# Side-chain edits in a minibinder against the UPF0102 protein QS721_08475

The target is the UPF0102 protein QS721_08475 from Endozoicomonadaceae, possibly a single domain of it.

Target sequence: MPWTLRKINHQGEKAEKSALQYLKKQGLKFLSKNFACTYGELDLIMLDSDTLTFIEVRFRSKSRFGSPAESITQSKMKKIRMAANIFLQHNSQHKRRFCRFDAVTITHDDDSNQNRLQWTKGAF

Starting 65-residue minibinder: MTKEEKKRKKILELSFIAVSLYLSAGGQIKLSFEEPGNEIYLKNAKENLKEFIETMEALIKELEE

Predicted structure:
Amino acid sequence: MPWTLRKINHQGEKAEKSALQYLKKQGLKFLSKNFACTYGELDLIMLDSDTLTFIEVRFRSKSRFGSPAESITQSKMKKIRMAANIFLQHNSQHKRRFCRFDAVTITHDDDSNQNRLQWTKGAF
Amino acid sequence: MTKEEKKRKKILELSFIAVSLYLSAGGQIKLSFEEPGNEIYLKNAKENLKEFIETMEALIKELEE
Repeated sequence: MPWTLRKINHQGEKAEKSALQYLKKQGLKFLSKNFACTYGELDLIMLDSDTLTFIEVRFRSKSRFGSPAESITQSKMKKIRMAANIFLQHNSQHKRRFCRFDAVTITHDDDSNQNRLQWTKGAF
Repeated sequence: MTKEEKKRKKILELSFIAVSLYLSAGGQIKLSFEEPGNEIYLKNAKENLKEFIETMEALIKELEE
């Protein structure tokens, strides 16, 4: 892997940790992270009260002007939905819960050297 | 994969997607009651329910073939 791509993977891991800490502060209960199956992968799985919440975590840098924030593609959404179904099959205690798919986007502003977190509930 | 194996896989995938769409629409409706001034939640739920219906129609078609 090129050095630049290795650094991007590290930033993604930091973004996931920041998202988890933020969501815990908002009162969500942690269940699982980095769940993987044949169909796809789930970044964070948490409870928002009694709602089973699957959270996709994204990291962006504002120093890349002209690059629009990538939305979650339809193909990625389908993979996330399929992986969520597998998670529910393995965790039948959650099968009667409402479900939700959220997005957390962490944007790093190189000019201010600060991160901003945007939590979009029920994003898809 | 054989033709029949591909069809069985498609049926399973449509089933998984349909369940997820229905359940997530429920979560979005719940959000609309928790945050009643935010119109996006019901809009998103409506979109998921429309896709759920289309997915169920596709699933029924695969089962009839």

All structures here are models, and calculation rather than experiment decides whether an edit strengthens, weakens or maintains binding.

The binder engages mainly through its first helix. Its Glu13, Phe16, Ile17, Ser20 and Leu21 lie along a target helix bearing Lys78, Arg81, Met82, Asn85 and Ile86. Farther on, its Leu23, Ser24, Lys30 and Leu31 meet the target segment from Phe98 to Phe101. Binder Gln28, Glu35, Tyr41 and Asn44 reach a target loop containing Lys121 and Gly122. Each mutant is built on, and compared with, the baseline, meaning the best design so far.

Mutant 1. E35Y replaces a glutamate in the binder's loop that forms a salt bridge with target Lys121. Predicted affinity falls sharply. The tyrosine hydrogen-bonds to the lysine, but a neutral hydroxyl is probably a poor substitute for an opposite charge. Binder Ser20 also loses a hydrogen bond to target Arg81. The edit is discarded.

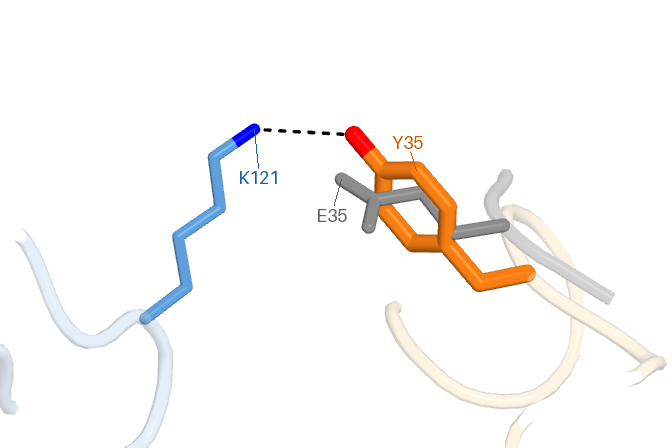
E35Y beside target Lys121, with the old side chain gray, the new one orange and target residues blue. These views use one predicted model apiece and draw its polar contacts as dashes; the text follows the consensus of the predictions, so the two can differ.

Mutant 2. F16M/L21Y/Q28K alters the first helix, where Phe16 rests against target Tyr39, Met82, Asn85 and Ile86, Leu21 lies against Arg81, and Gln28 hydrogen-bonds to the Gly122 backbone. The result is a large predicted gain, and this becomes the baseline. Met16 and Tyr21 keep their predecessors' partners. Lys28 leans on target Gly122 and bonds to the Phe124 backbone, despite the like charge of Arg81 nearby. Binder Leu23 gains a main-chain hydrogen bond with target Cys99. Flexible methionine may fit better and lysine's reach may help, but no single edit can be credited.

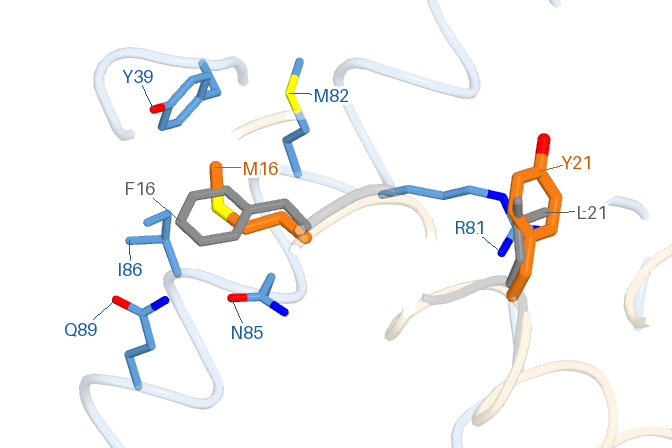
F16M and L21Y with target Tyr39, Arg81, Met82, Asn85, Ile86 and Gln89.

Mutant 3. Y21F/K28Y/E35L changes the binder's ring against target Arg81, its lysine at the Phe124 backbone and its salt bridge to Lys121. The calculation strongly disfavors the set, which is dropped. Phe21 stays against Arg81 and Tyr28 bonds to the Gly122 and Phe124 backbones, but Leu35 only grazes Lys121. Losing the charge pair is a plausible cause, as in mutant 1.

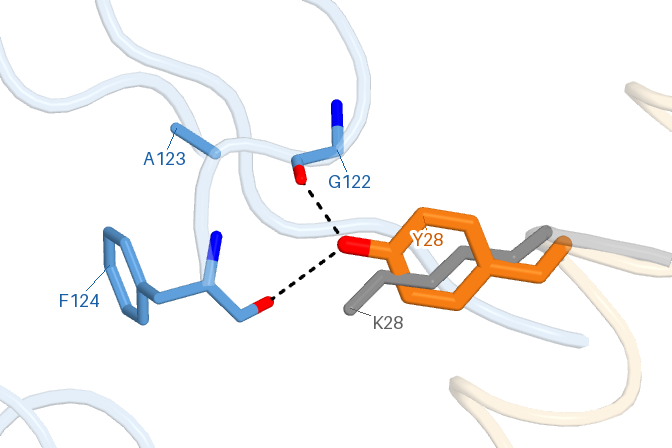
K28Y with target Gly122, Ala123 and Phe124.

Mutant 4. L23H/E35P/Y41F replaces Leu23, which meets target Cys99 through side chain and backbone, along with Glu35 and the second helix's Tyr41, both partners of target Lys121. It underperforms badly in silico and is set aside. His23 still touches Cys99 but lacks the main-chain bond, Pro35 makes no lasting contact, and Phe41 hardly reaches Lys121. A looser hold at both sites probably contributes.

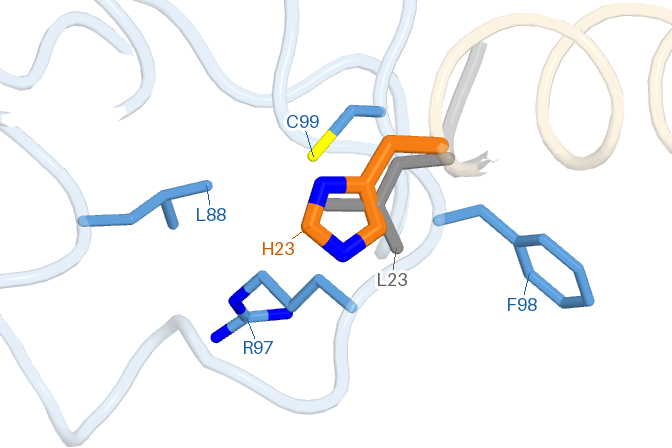
L23H with target Leu88, Arg97, Phe98 and Cys99.

Mutant 5. S24T adds a methyl group to a first-helix serine that hydrogen-bonds to target Arg81 and sits against Phe101. This edit is expected to reduce affinity, so serine stays. Thr24 retains those interactions and also touches target Cys99, so lost contacts do not explain the result. The branched side chain may crowd the site, and threonine is generally less comfortable in helices.

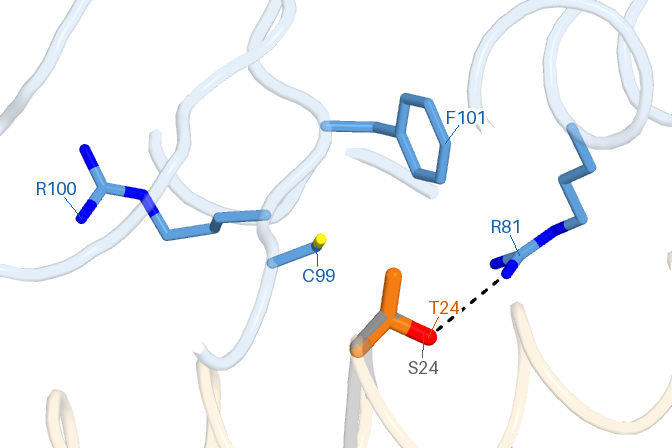
S24T with target Arg81, Cys99, Arg100 and Phe101.

Mutant 6. S20W puts tryptophan one helical turn earlier, where Ser20 nestles against target Arg81 and hydrogen-bonds to it. A large predicted loss rules it out. The model finds no reliable placement for the binder, so new contacts cannot be described. An indole ring presumably needs more room than this close approach allows.

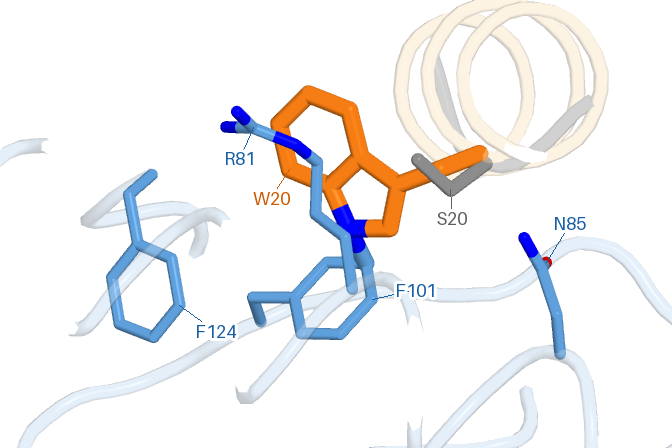
S20W with target Arg81, Asn85, Phe101 and Phe124.

Mutant 7. S20H/G27F/K28E changes that same serine, the loop-binding Lys28, and Gly27, which skims target Thr51, Phe98, Cys99 and Arg100. Predicted affinity drops steeply, and the baseline stands. Again the binding geometry is uncertain. Rings replacing small residues could keep the helix from seating, while glutamate cannot donate a side-chain hydrogen bond as lysine does. These effects cannot be separated.

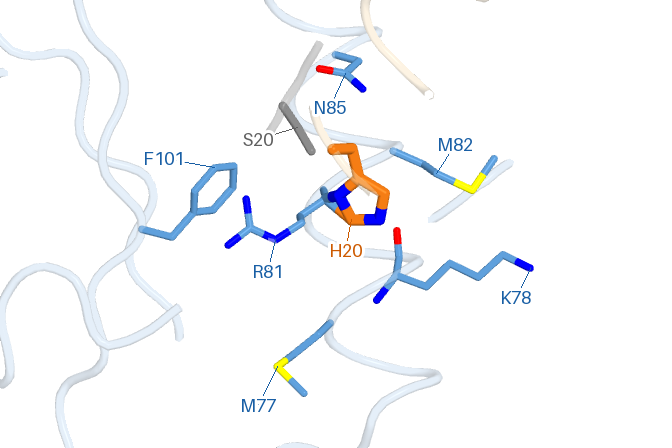
S20H with target Met77, Lys78, Arg81, Met82, Asn85 and Phe101.

Mutant 8. Y21F, now alone, removes the hydroxyl from the binder ring lying against target Arg81. Predicted affinity is essentially unchanged, and the baseline keeps tyrosine. Phenylalanine makes the same contact, suggesting that the hydroxyl is dispensable. The decline in mutant 3 therefore probably arose from its other edits.

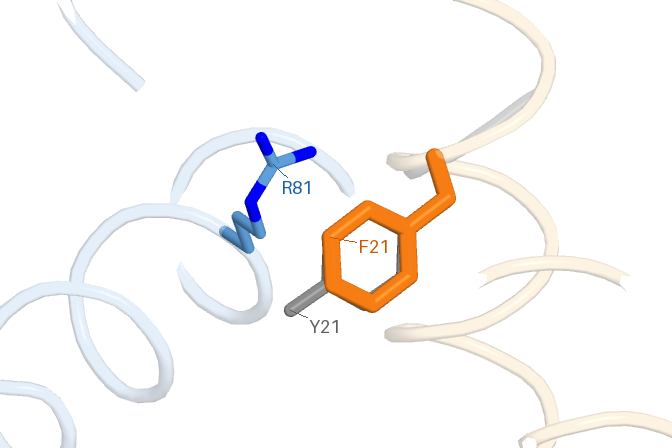
Y21F beside target Arg81.

Mutant 9. M16Y/E35D/N48W alters Met16 on the target's Tyr39/Met82 patch, Glu35 at Lys121, and the second helix's Asn48, which just brushes target Arg81. The combination is heavily disfavored by the calculation and is not kept. No trustworthy complex emerges. Added bulk at 16 or 48 may interfere, or aspartate may be too short for the salt bridge, but these remain guesses.

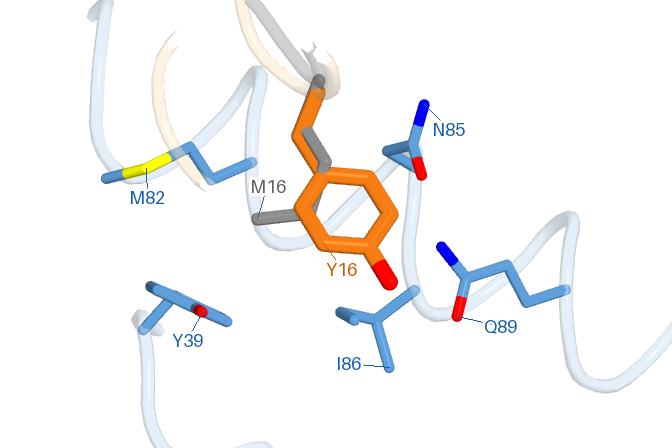
M16Y, laid onto the earlier design's pose, with target Tyr39, Met82, Asn85, Ile86 and Gln89.

Mutant 10. I17T/L23I/K28M replaces Ile17, which contacts target Lys78 and Met82, Leu23 at Cys99, and Lys28 at the Phe124 backbone. The predicted loss is large, and the edits are abandoned. Thr17 loses steady contact, and neighboring binder residues Glu13 and Met16 shed contacts too. Ile23 and Met28 still touch the target but lack their predecessors' hydrogen bonds, although binder Gly27 now bonds to Cys99. Weaker nonpolar packing along the target helix may be part of the cost.

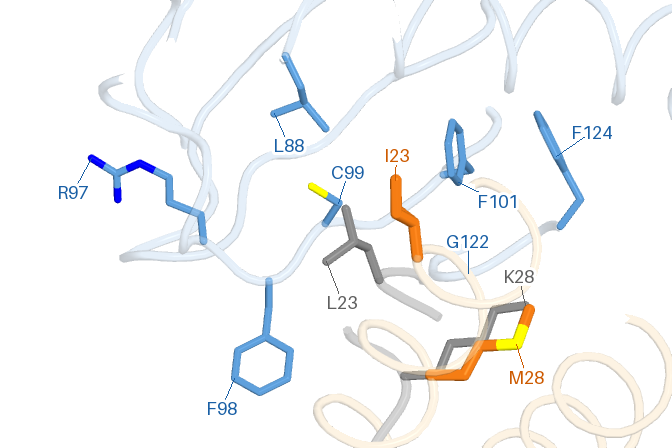
L23I and K28M with target Leu88, Phe98, Cys99, Phe101, Gly122 and Phe124.

Mutant 11. I17A/L31V/E35R shortens Ile17, against target Lys78 and Met82, and Leu31, against Arg100 and Lys121, while reversing the charge of Glu35. These edits are expected to reduce affinity greatly, and none is retained. The binder's position becomes uncertain. Smaller side chains could leave gaps, and arginine would be expected to repel target Lys121.

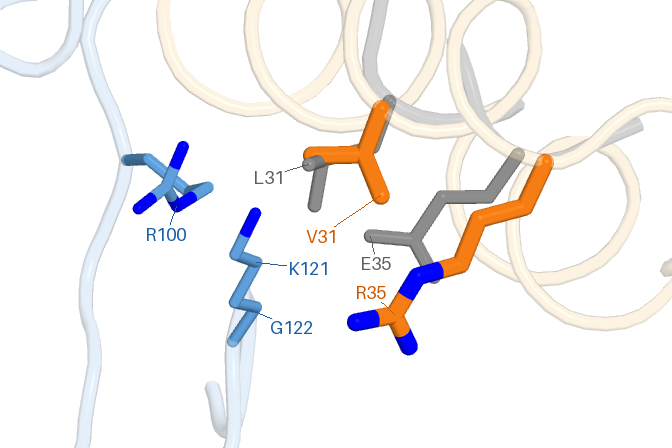
L31V and E35R with target Arg100, Lys121 and Gly122.

Mutant 12. K28Q/E39P/E47Q restores the original glutamine in place of the lysine bonded to target Phe124, and replaces second-helix glutamates that make no persistent target contact. It underperforms the baseline in silico and is dropped. Gln28 returns to the target's Gly122 backbone, while binder Pro39 and Gln47 stay clear of the interface. Lysine may suit position 28 better, but the other edits could affect the binder's own helix.

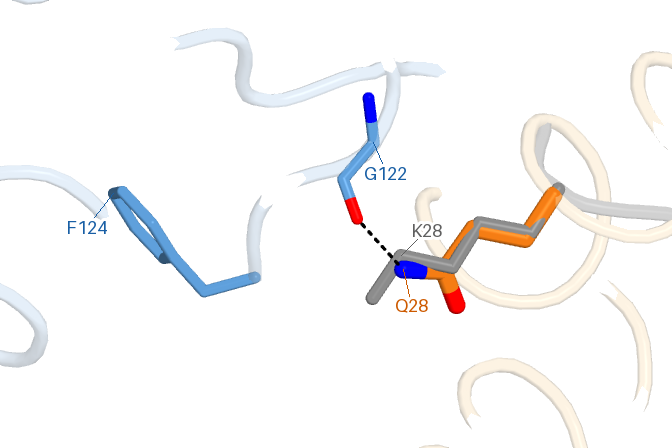
K28Q with target Gly122 and Phe124.

Mutant 13. E34R reverses a charge at the end of the first helix, where Glu34 has no regular target partner. Predicted affinity rises, and the mutant becomes the baseline. Arg34 forms a salt bridge with target Asp48, which apparently outweighs its closeness to the positive Arg100 and Lys121. Binder Tyr22, Leu23 and Lys30 also settle against target Phe98, so improved packing may contribute.

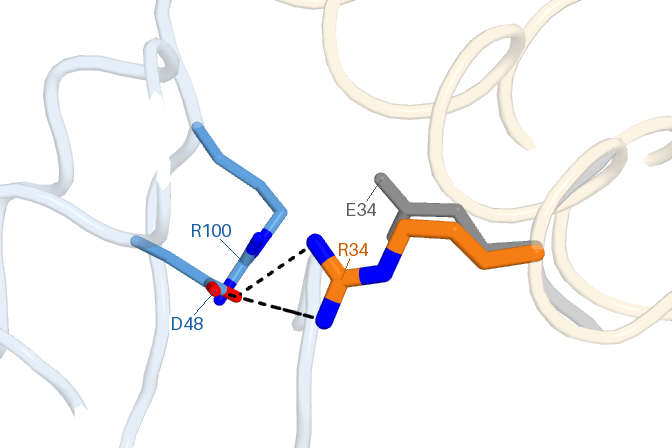
E34R with target Asp48 and Arg100.

Mutant 14. S24M puts a long nonpolar chain in place of the serine bonded to target Arg81 beside Phe101. The calculation disfavors it by a wide margin, and serine remains. Met24 touches both residues but forms no hydrogen bond, and binder Glu13 and Met16 lose contact with target Tyr39. As with threonine, extra volume seems the likely problem, here perhaps shifting the helix.

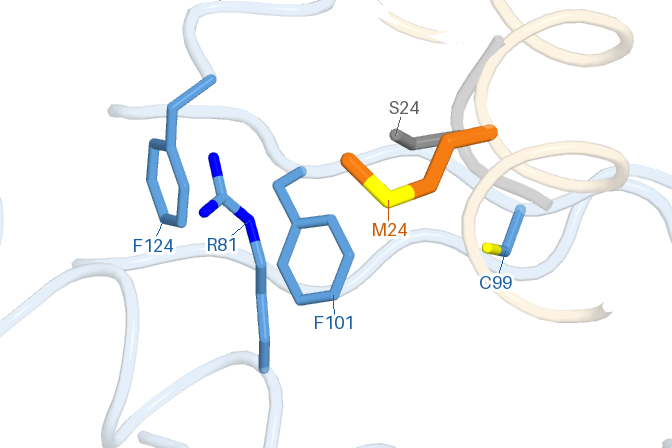
S24M with target Arg81, Cys99, Phe101 and Phe124.

Mutant 15. E13Q/L23M/Y41E changes Glu13, against target Tyr39 and Met82, Leu23, against Phe98 and Cys99, and Tyr41, against Lys121. Predicted affinity falls a long way, leaving the baseline in place. Gln13 keeps its contacts, and Met23 trades Phe98 for target Leu88 while preserving the main-chain bond. Glu41 scarcely meets Lys121, despite its opposite charge. Tyrosine's packing may matter more than charge there, though the edit is not isolated.

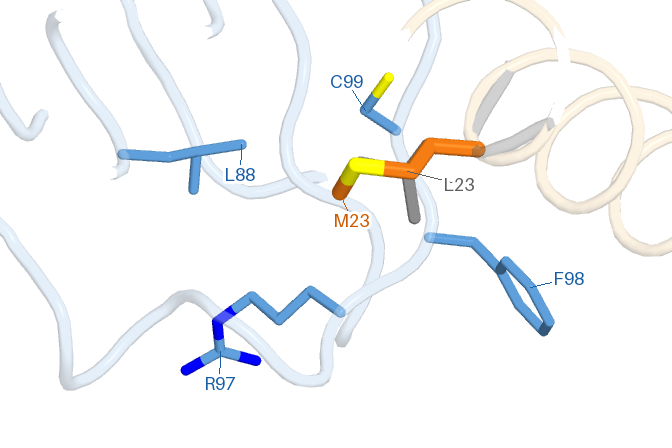
L23M with target Leu88, Arg97, Phe98 and Cys99.

Mutant 16. S24R introduces a long, positive side chain where serine meets target Arg81 and Phe101. The outcome is a severe predicted loss, and the edit is rejected. No dependable binding arrangement is found. Crowding would account for every substitution tried here, with repulsion from Arg81 a possible added burden.

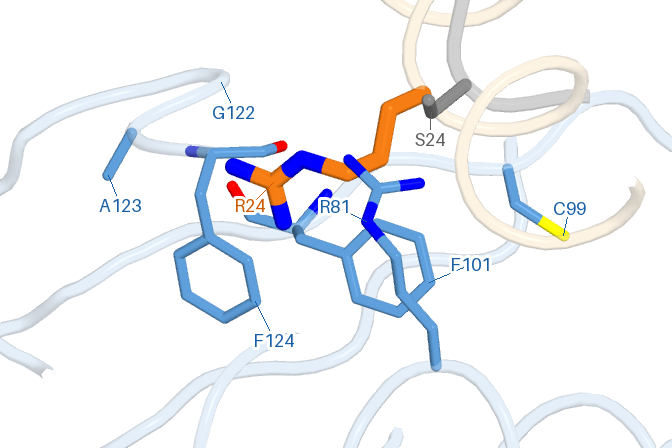
S24R, laid onto the earlier design's pose, with target Arg81, Cys99, Phe101, Gly122, Ala123 and Phe124.

Mutant 17. M16F/Y21W/R34L restores phenylalanine on the target's Tyr39/Met82 patch, enlarges the ring against Arg81, and removes the arginine paired with Asp48. The set is expected to reduce affinity substantially and is not adopted. Phe16 keeps methionine's partners, adding target Gln89 and a hydrogen bond involving Asn85. Trp21 still lies on Arg81, but Leu34 has no stable contact. The missing salt bridge probably contributes, and the larger rings may too.

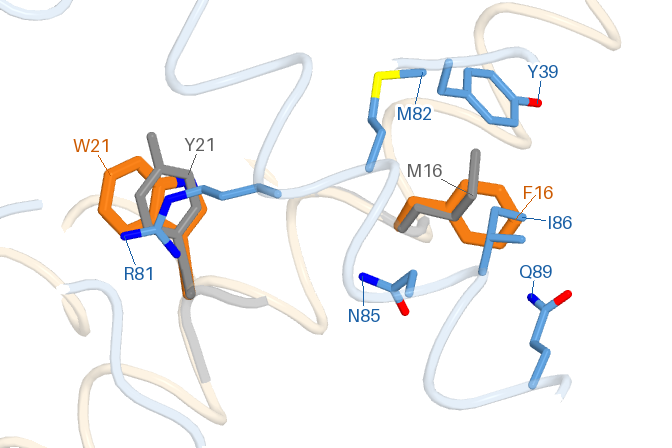
M16F and Y21W with target Tyr39, Arg81, Met82, Asn85, Ile86 and Gln89.

Mutant 18. Y21R exchanges the binder ring resting on target Arg81 for another arginine. It does far worse in silico, so tyrosine is retained. Arg21 still touches Arg81, bringing like charges together, and binder Glu13 and Met16 lose contact with target Tyr39. Since phenylalanine is tolerated, repulsion and the loss of a ring are likelier causes than the missing hydroxyl.

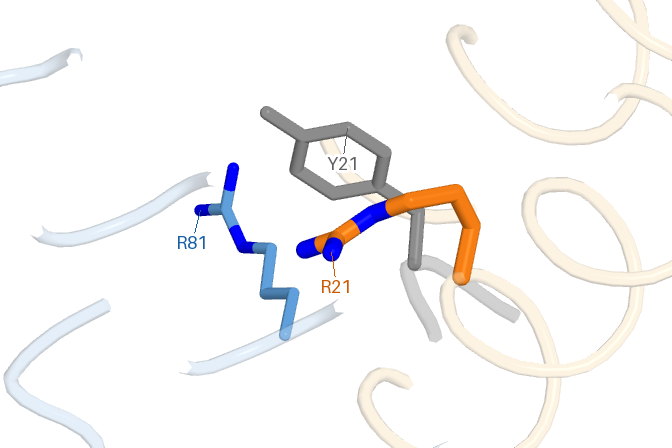
Y21R beside target Arg81.

The best design is mutant 13, carrying F16M/L21Y/Q28K/E34R. Its interface is modelled with confidence, and it shows a large predicted gain over the start.

Final sequence: MTKEEKKRKKILELSMIAVSYYLSAGGKIKLSFREPGNEIYLKNAKENLKEFIETMEALIKELEE

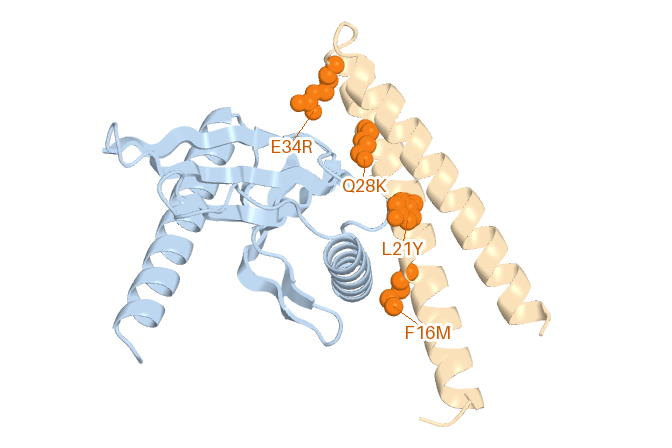
The final complex, with the target pale blue, the binder pale orange and side chains that differ from the start as orange spheres.

The predictions favor a binder helix seated closely against target Arg81, with small serines at binder positions 20 and 24 and a neutral aromatic ring, tyrosine or phenylalanine, at 21. They also favor complementary charges on neighboring binder residues: Arg34 for target Asp48, and Glu35 for target Lys121.

Other preferences are less certain because they come from combined edits. The favored design places Met16 and Ile17 around target Met82, Leu23 against Phe98 and Cys99, Lys28 at the Phe124 backbone, and Leu31 and Tyr41 against Lys121. The calculations argue against enlarging either serine, placing a positive charge at 21, or giving up the salt bridge at 35.